Fitting a helical minibinder to a Campylobacter DUF2695 protein

The site on this Campylobacter DUF2695 domain-containing protein sets exposed nonpolar side chains among carboxylates and amides, with aromatic residues in the neighboring loops. A binder has to cover the nonpolar surface without leaving nearby polar groups stripped of both water and partners. All the structures described here are models, and every gain or loss of binding is a prediction that has not been measured.

The target sequence: MPELGDKFMQLFEILDAQLHEHGCDHSLKLTEQILVNLGVKDVLSVLAWLEEQGGYCDCEVMLNVEQKFEYLD

The starting binder, 82 residues long: SIEELIKNLTAEDVPFIIAIVSSMSNEGLRKIMKLLQSARTKLSKKLKKAKGSEKTKIIAKMDQISSILFKIRDILKARKRQ

Backbone model:
């Protein structure tokens, strides 16, 4: 998944904004829509990987998964 | 202990906890963040099995934890830009 790094950073920026506007319905609805719009080829595989990292809903993608990309020491 | 604080967390505690985390070091924030994330994940798994009033109680606890987590995330991101 390293080759998807730029798309993940774009995902987190867009998702942050959309969560503030729409809220979370406890699904990956916004995340899926964003990945499709970014042109990700295998969205279902990315969603499955996000769930493995603890991202079972749009909020959890921000709370549990984003840190794996931004908080390196 | 932090684990006991999370277990007994109420909506009234959230503003107080947010004030405390605002003064903490990045190392302390990351430690608390991991504990809160673990607690929220456990609740999320329980939510899938819950019904009626139990579901509402789990959602309320998850929302309380989420408020604190988003605040910690915002603090860490703001500090990174400086």
């Amino acid at each position: 998944m390293p080759e998807l790094g730029d798309k993940f950073m774009q995902l987190f920026e867009i998702l942050d904004a959309q969560l503030h506007e729409h809220g979370c319905d406890h699904s990956l609805k916004l995340t899926e829509q964003i990945l499709v719009n970014l042109g990700v080829k295998d969205v279902l595989s990315v969603l499955a990987w996000l769930e493995e990292q603890g991202g079972y809903c749009d909020c959890e993608v921000m709370l549990n998964v984003e840190q794996k990309f931004e908080y390196l020491d | 202990s932090i684990e006991e604080l999370i277990k007994n967390l109420t909506a009234e505690d959230v503003p107080f906890i947010i004030a405390i985390v605002s003064s903490m070091s990045n190392e302390g924030l990351r430690k608390i963040m991991k504990l809160l994330q673990s607690a929220r994940t456990k609740l999320s798994k329980k939510l899938k099995k819950a019904k009626g009033s139990e579901k509402t109680k789990i959602i309320a606890k998850m929302d309380q934890i989420s408020s604190i987590l988003f605040k910690i995330r915002d603090i860490l991101k703001a500090r990174k830009r400086q």

The binder initially engages through its third and fourth helices. Its Arg40, Leu69 and Phe70 gather around target Leu63, while its basic residues pair with the target's acids. Each variant is compared with the parent, the best design up to that point. Substitutions always refer to the binder.

K7E reverses a charge in the first helix, where Lys7 has no lasting contact with the target. The substitution is predicted to be neutral, and the parent is kept. Glu7 also stays clear of the target, which probably explains the indifference.

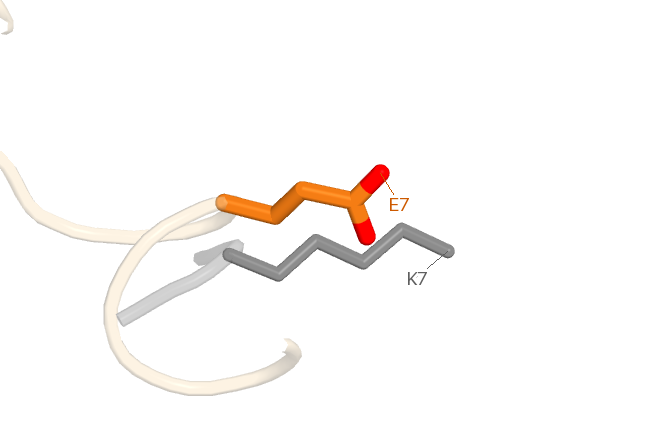
K7E, with the old binder laid onto the new pose and no target residue near enough to draw; close-ups show the old side chain in gray, the new in orange and target residues in blue. The close-ups each come from a single predicted structure, whose polar contacts are dashed; only those that persist from model to model count as bonds in the text.

L69F enlarges a fourth-helix leucine that rests against target Leu63. It is predicted to impair binding and is set aside. The variant has no reliable modelled pose, so the cause is uncertain, but a rigid ring may fit poorly where an aliphatic chain sits comfortably.

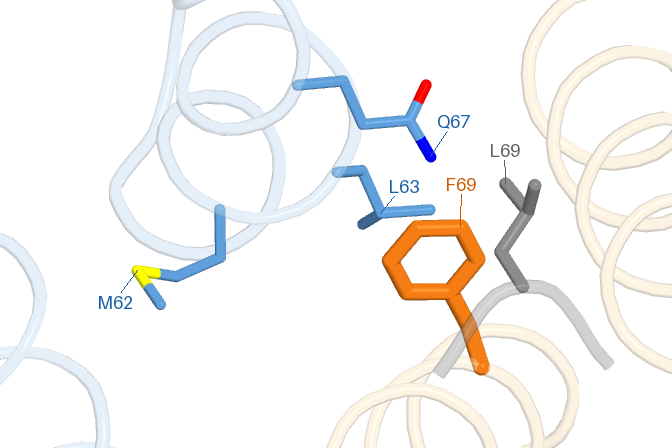
L69F with target Met62, Leu63 and Gln67.

L76F makes the same exchange farther along that helix, at a leucine with no steady partner. The score is essentially unchanged, and the parent stands. Phe76 does reach target Leu72, but this peripheral contact apparently adds little.

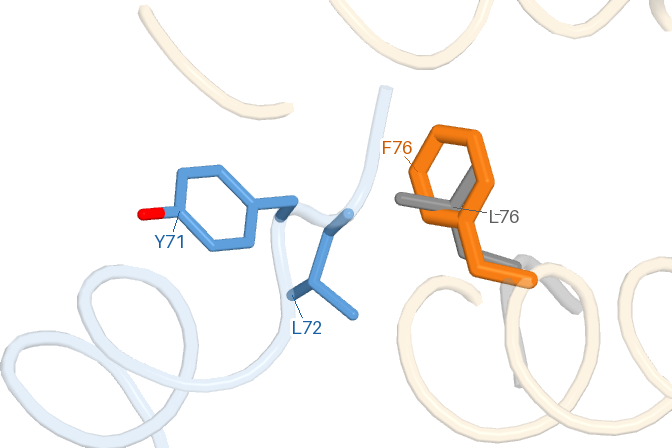
L76F with target Tyr71 and Leu72.

The next variant combines Q37T, S66L and K77N. Binder Gln37 hydrogen-bonds to target Gln67 and the backbone of Leu63, Ser66 grazes that leucine, and Lys77 forms a salt bridge with target Glu66. The combination is predicted to be damaging and is dropped. Its placement is uncertain; shortening two polar side chains could break their bonds, but no single substitution can be blamed.

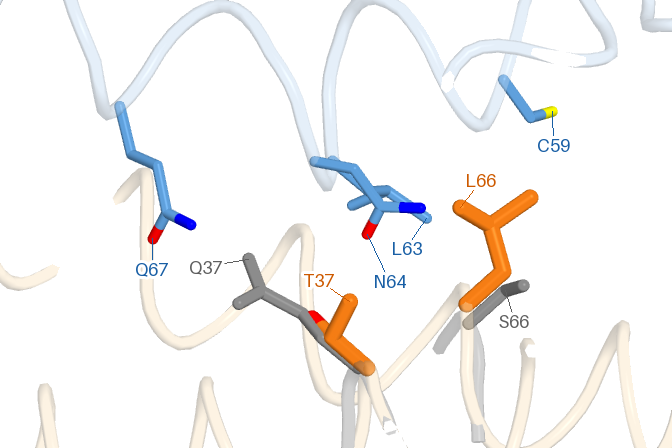
Q37T and S66L, laid onto the earlier design's pose, with target Cys59, Leu63, Asn64 and Gln67.

F70L replaces the fourth-helix ring that lies across target Cys59, Met62 and Leu63. This variant is inferior by the score and is not retained. No dependable pose emerges. Since leucine is also hydrophobic, the patch may need the size and flat face of a large ring.

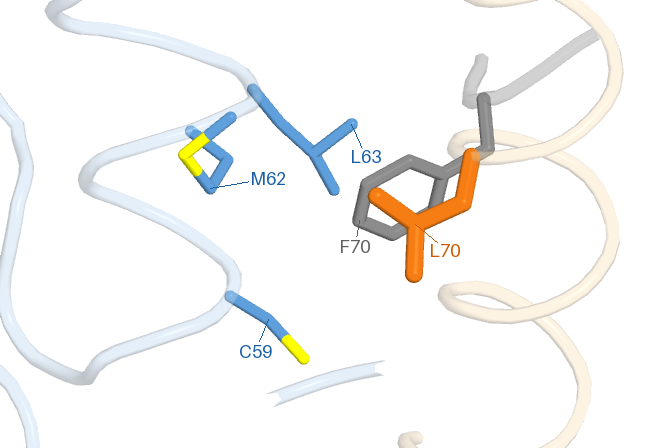
F70L with target Cys59, Met62 and Leu63.

R40H alters the third helix, where Arg40 forms a salt bridge with target Glu60 and leans on Leu63. The substitution is predicted to improve binding greatly, and the variant becomes the parent. His40 both hydrogen-bonds to Glu60 and packs against it. Nearby, binder Thr41 and Lys45 now meet target Tyr56, and Thr41 bonds to target Asn64. The compact imidazole may let the helix settle closer, gaining more along its length than the salt bridge supplied.

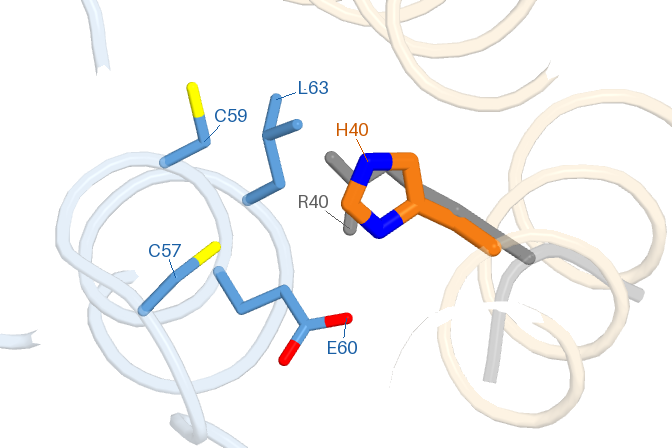
R40H with target Cys57, Cys59, Glu60 and Leu63.

L47A trims a third-helix leucine that, in this parent, touches the target's loop residue His26. It is predicted to be damaging, so leucine stays. Ala47 loses the contact, presumably because a methyl group cannot reach the ring.

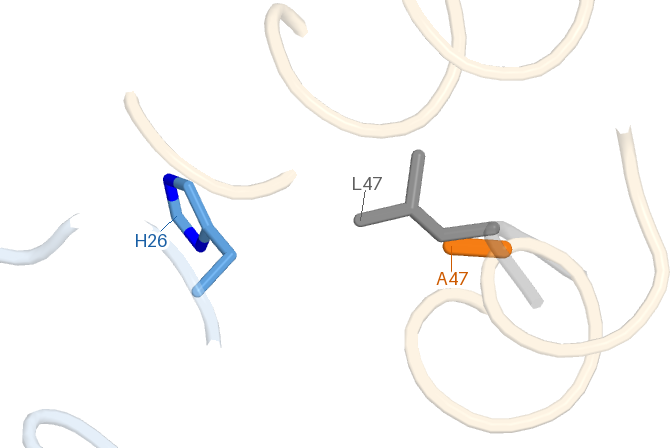
L47A with target His26.

R73K exchanges one base for another in the fourth helix, where Arg73 bridges target Asp16 and Glu66. Binding is predicted to be impaired, and arginine is kept. Lys73 holds only Glu66, and binder Gln37 loses its bond to target Gln67. Charge alone seems insufficient: a broad guanidinium group can span two carboxylates more readily than an ammonium group.

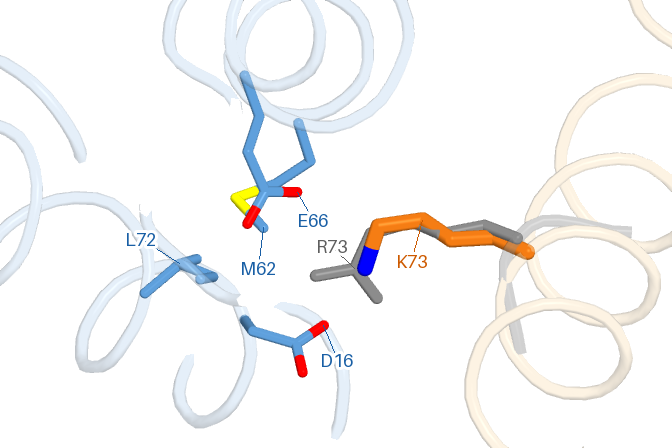
R73K with target Asp16, Met62, Glu66 and Leu72.

L47V, F70H and R73D together alter the residues facing target His26, the patch around Met62, and the Asp16 and Glu66 pair, respectively. The variant is far inferior by the score and is discarded. It cannot be placed with confidence. An acid facing acids and a smaller, polar ring on a nonpolar patch are both plausible liabilities, though their effects cannot be separated.

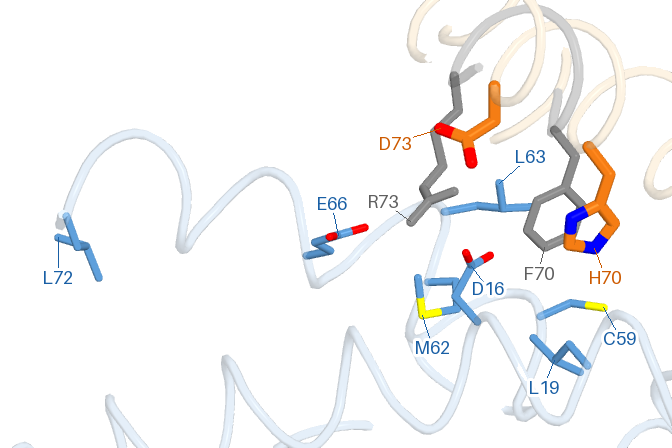
F70H and R73D with target Asp16, Leu19, Cys59, Met62, Leu63, Glu66 and Leu72.

Another variant joins D63S, L69M and R73K. Binder Asp63 only brushes target His26, Leu69 contacts target Leu63, and Arg73 holds the two acids. This set is predicted to be severely damaging, leaving the parent in place. The model gives no trustworthy pose. R73K is unfavorable alone and probably contributes, but the roles of the other two are unresolved.

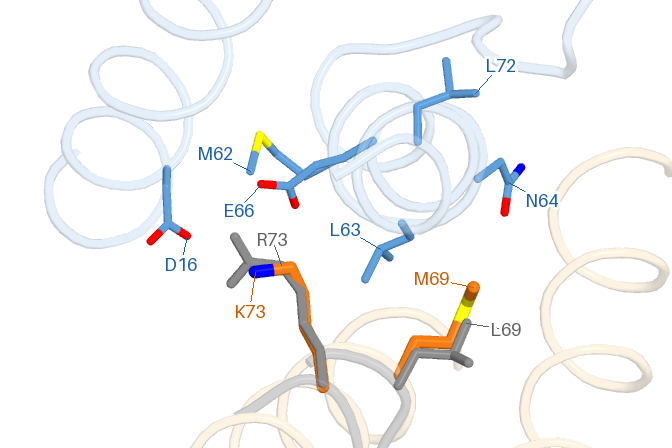
R73K and L69M with target Asp16, Met62, Leu63, Asn64, Glu66 and Leu72.

T41V swaps a hydroxyl for a methyl group in the third helix, where Thr41 lies against target Tyr56 and hydrogen-bonds to Asn64. The substitution is predicted to be advantageous and is carried forward. Val41 gives up the bond but packs on both Gly54 and Tyr56 of the target. With side-chain shape nearly constant, the result suggests that nonpolar coverage of this loop is worth more than the hydrogen bond.

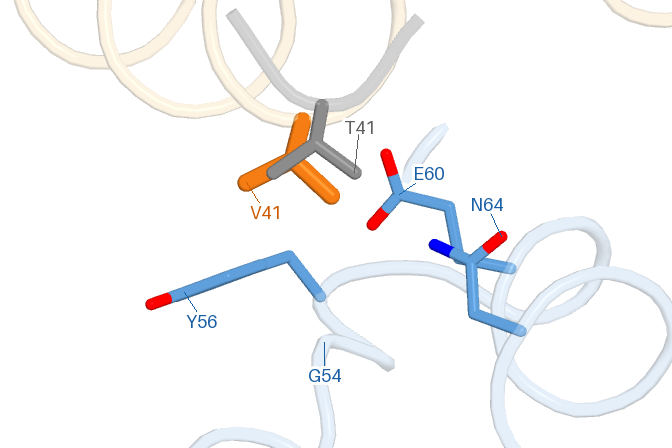
T41V with target Gly54, Tyr56, Glu60 and Asn64.

L69D, F70L and K77T all fall in the fourth helix. Leu69 and Phe70 cover the patch around target Leu63, and Lys77 now pairs with target Glu66 and Glu70. The variant is predicted to impair binding sharply and is not adopted. Its pose is unreliable. Beyond repeating the unfavorable F70L, it puts a carboxylate beside nonpolar surface and removes a charge partner, any of which could contribute.

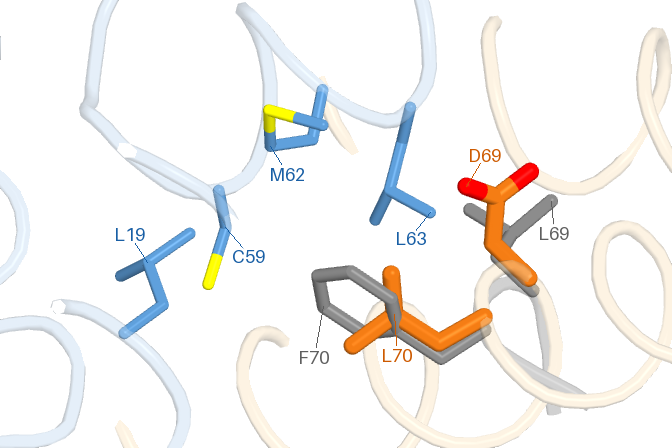
F70L and L69D, laid onto the earlier design's pose, with target Leu19, Cys59, Met62 and Leu63.

D13T, M62K and L69M come next. Binder Asp13, in the second helix, has no stable target contact; in the fourth, Met62 skims target His26 and Leu69 meets target Leu63. The variant is superior by the score, and all three substitutions pass into the parent. Thr13 remains out of contact, Lys62 hydrogen-bonds to His26, and Met69 keeps the packing on Leu63. Binder Lys48 also gains contact with target Tyr56. The new bond and a flexible methionine may help, but neither is isolated. Evidently L69M, part of an earlier unfavorable set, can be accommodated.

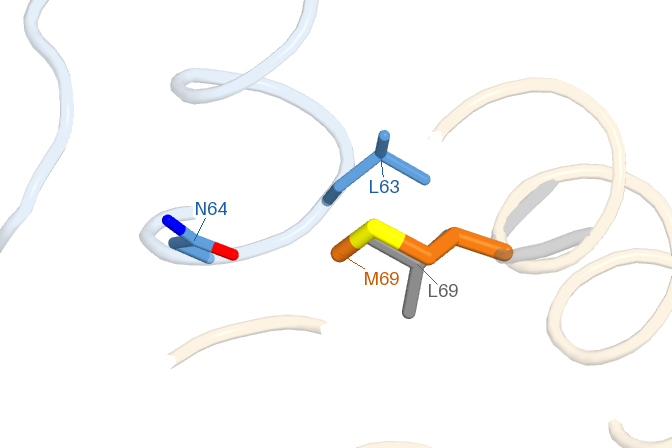
L69M with target Leu63 and Asn64.

S44N enlarges a third-helix serine that touches target Tyr56 and hydrogen-bonds to Glu60. It is predicted to be very damaging, and serine remains. Asn44 preserves both interactions, and new hydrogen bonds even appear, from the binder's Val41 backbone to target Glu60 and from its Lys80 to the target's Glu70 backbone. However, binder Val41 loses target Gly54, and Lys48 loses Tyr56. The extra bulk may push the helix off the loop, although these contacts only partly explain so large a penalty.

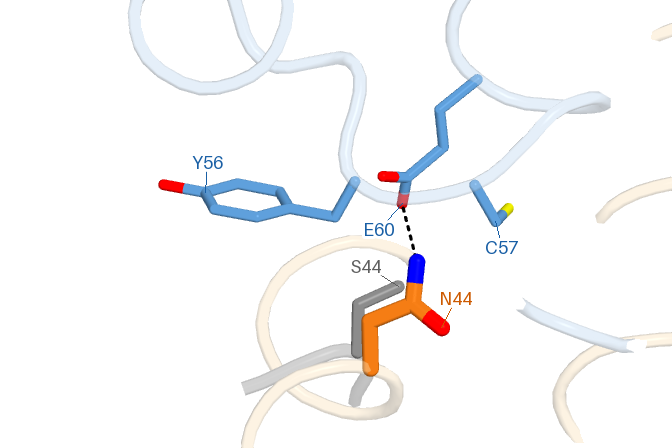
S44N with target Tyr56, Cys57 and Glu60.

Q37K puts a charge in place of the third-helix amide that packs on target Asn64 and bonds to Gln67 and the Leu63 backbone. By the score it is far inferior, so the parent is unchanged. Lys37 retains the Asn64 and Gln67 contacts but loses the backbone bond. Glutamine can donate and accept hydrogen bonds at once, whereas lysine only donates and is costly to desolvate, which may account for the loss.

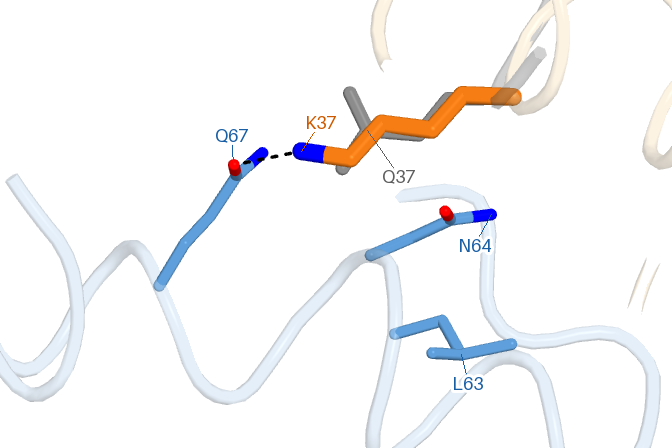
Q37K with target Leu63, Asn64 and Gln67.

F70Y adds a hydroxyl to the ring covering target Cys59, Met62 and Leu63. It is predicted to be tolerated, with no clear gain, and phenylalanine is kept. Tyr70 packs steadily only on Leu63. Taken with the leucine result, this suggests that a large aromatic ring matters more than its exact set of contacts.

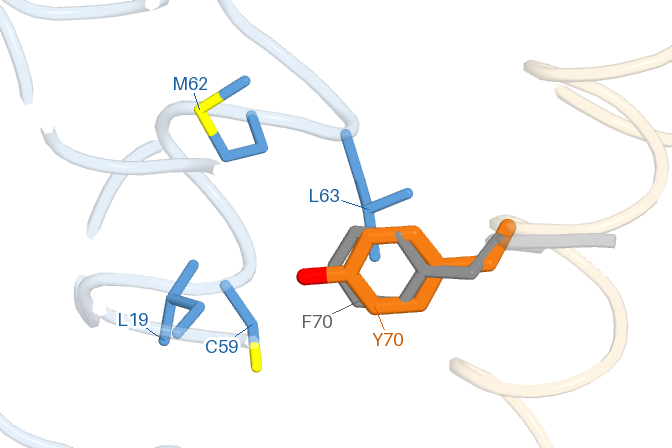
F70Y with target Leu19, Cys59, Met62 and Leu63.

R30K, I59V and K71H form a further variant. Binder Ile59, in the fourth helix, touches target His26. Lys71 has no steady partner, and neither does Arg30, which paired with target Asp73 in the starting design. The score is about level, and the parent is retained. Val59 still reaches His26 while Lys30 and His71 stay unengaged, so the interface appears little disturbed.

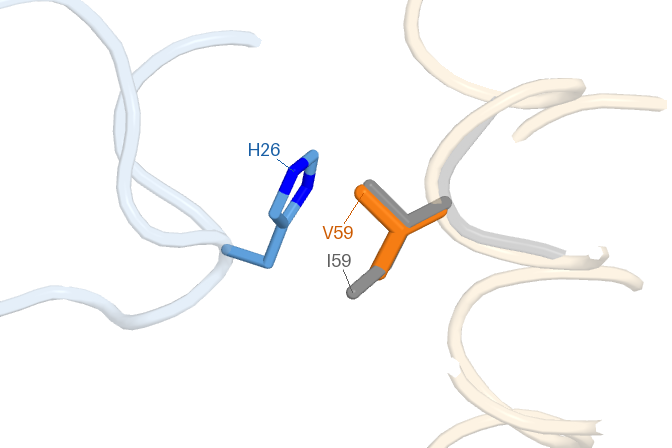
I59V with target His26.

The best design overall carries D13T, R40H, T41V, M62K and L69M. It is far superior to the start by the score, and its interface is modelled with confidence.

Its sequence: SIEELIKNLTAETVPFIIAIVSSMSNEGLRKIMKLLQSAHVKLSKKLKKAKGSEKTKIIAKKDQISSIMFKIRDILKARKRQ

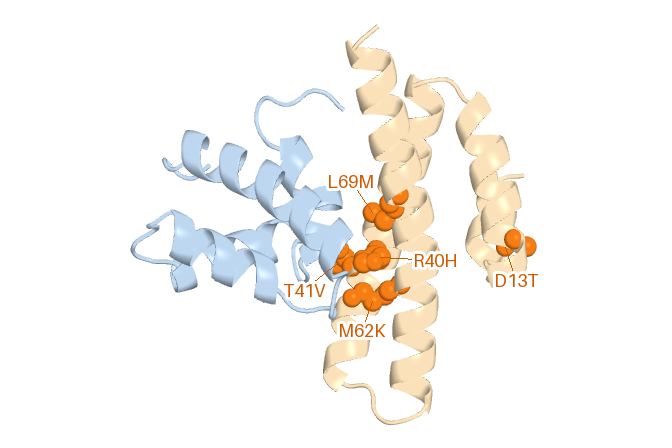
The final complex, with the target in pale blue, the binder in pale orange and side chains that differ from the start as orange spheres.

The predictions favor a third helix that lies close against the target. Binder position 37 suits glutamine, bonding to target Gln67 and the Leu63 backbone, and position 40 suits histidine against Glu60. A small nonpolar valine at 41 and serine at 44 fit beside target Tyr56, which binder Lys45 and Lys48 also cover. Target His26 is best met by leucine at 47, accompanied by a branched aliphatic residue at 59 and, less certainly, lysine at 62.

On the fourth helix, the predictions favor methionine or leucine at 69 and a large aromatic ring at 70 over the target's Leu63 patch. Arginine at 73 spans target Asp16 and Glu66, and lysine at 77 also pairs with Glu66, though it is never tested alone. The changes to avoid are added bulk at 44, phenylalanine at 69, smaller side chains at 47 or 70, lysine at 37 or 73, and probably acids facing the nonpolar patch or the target's carboxylates.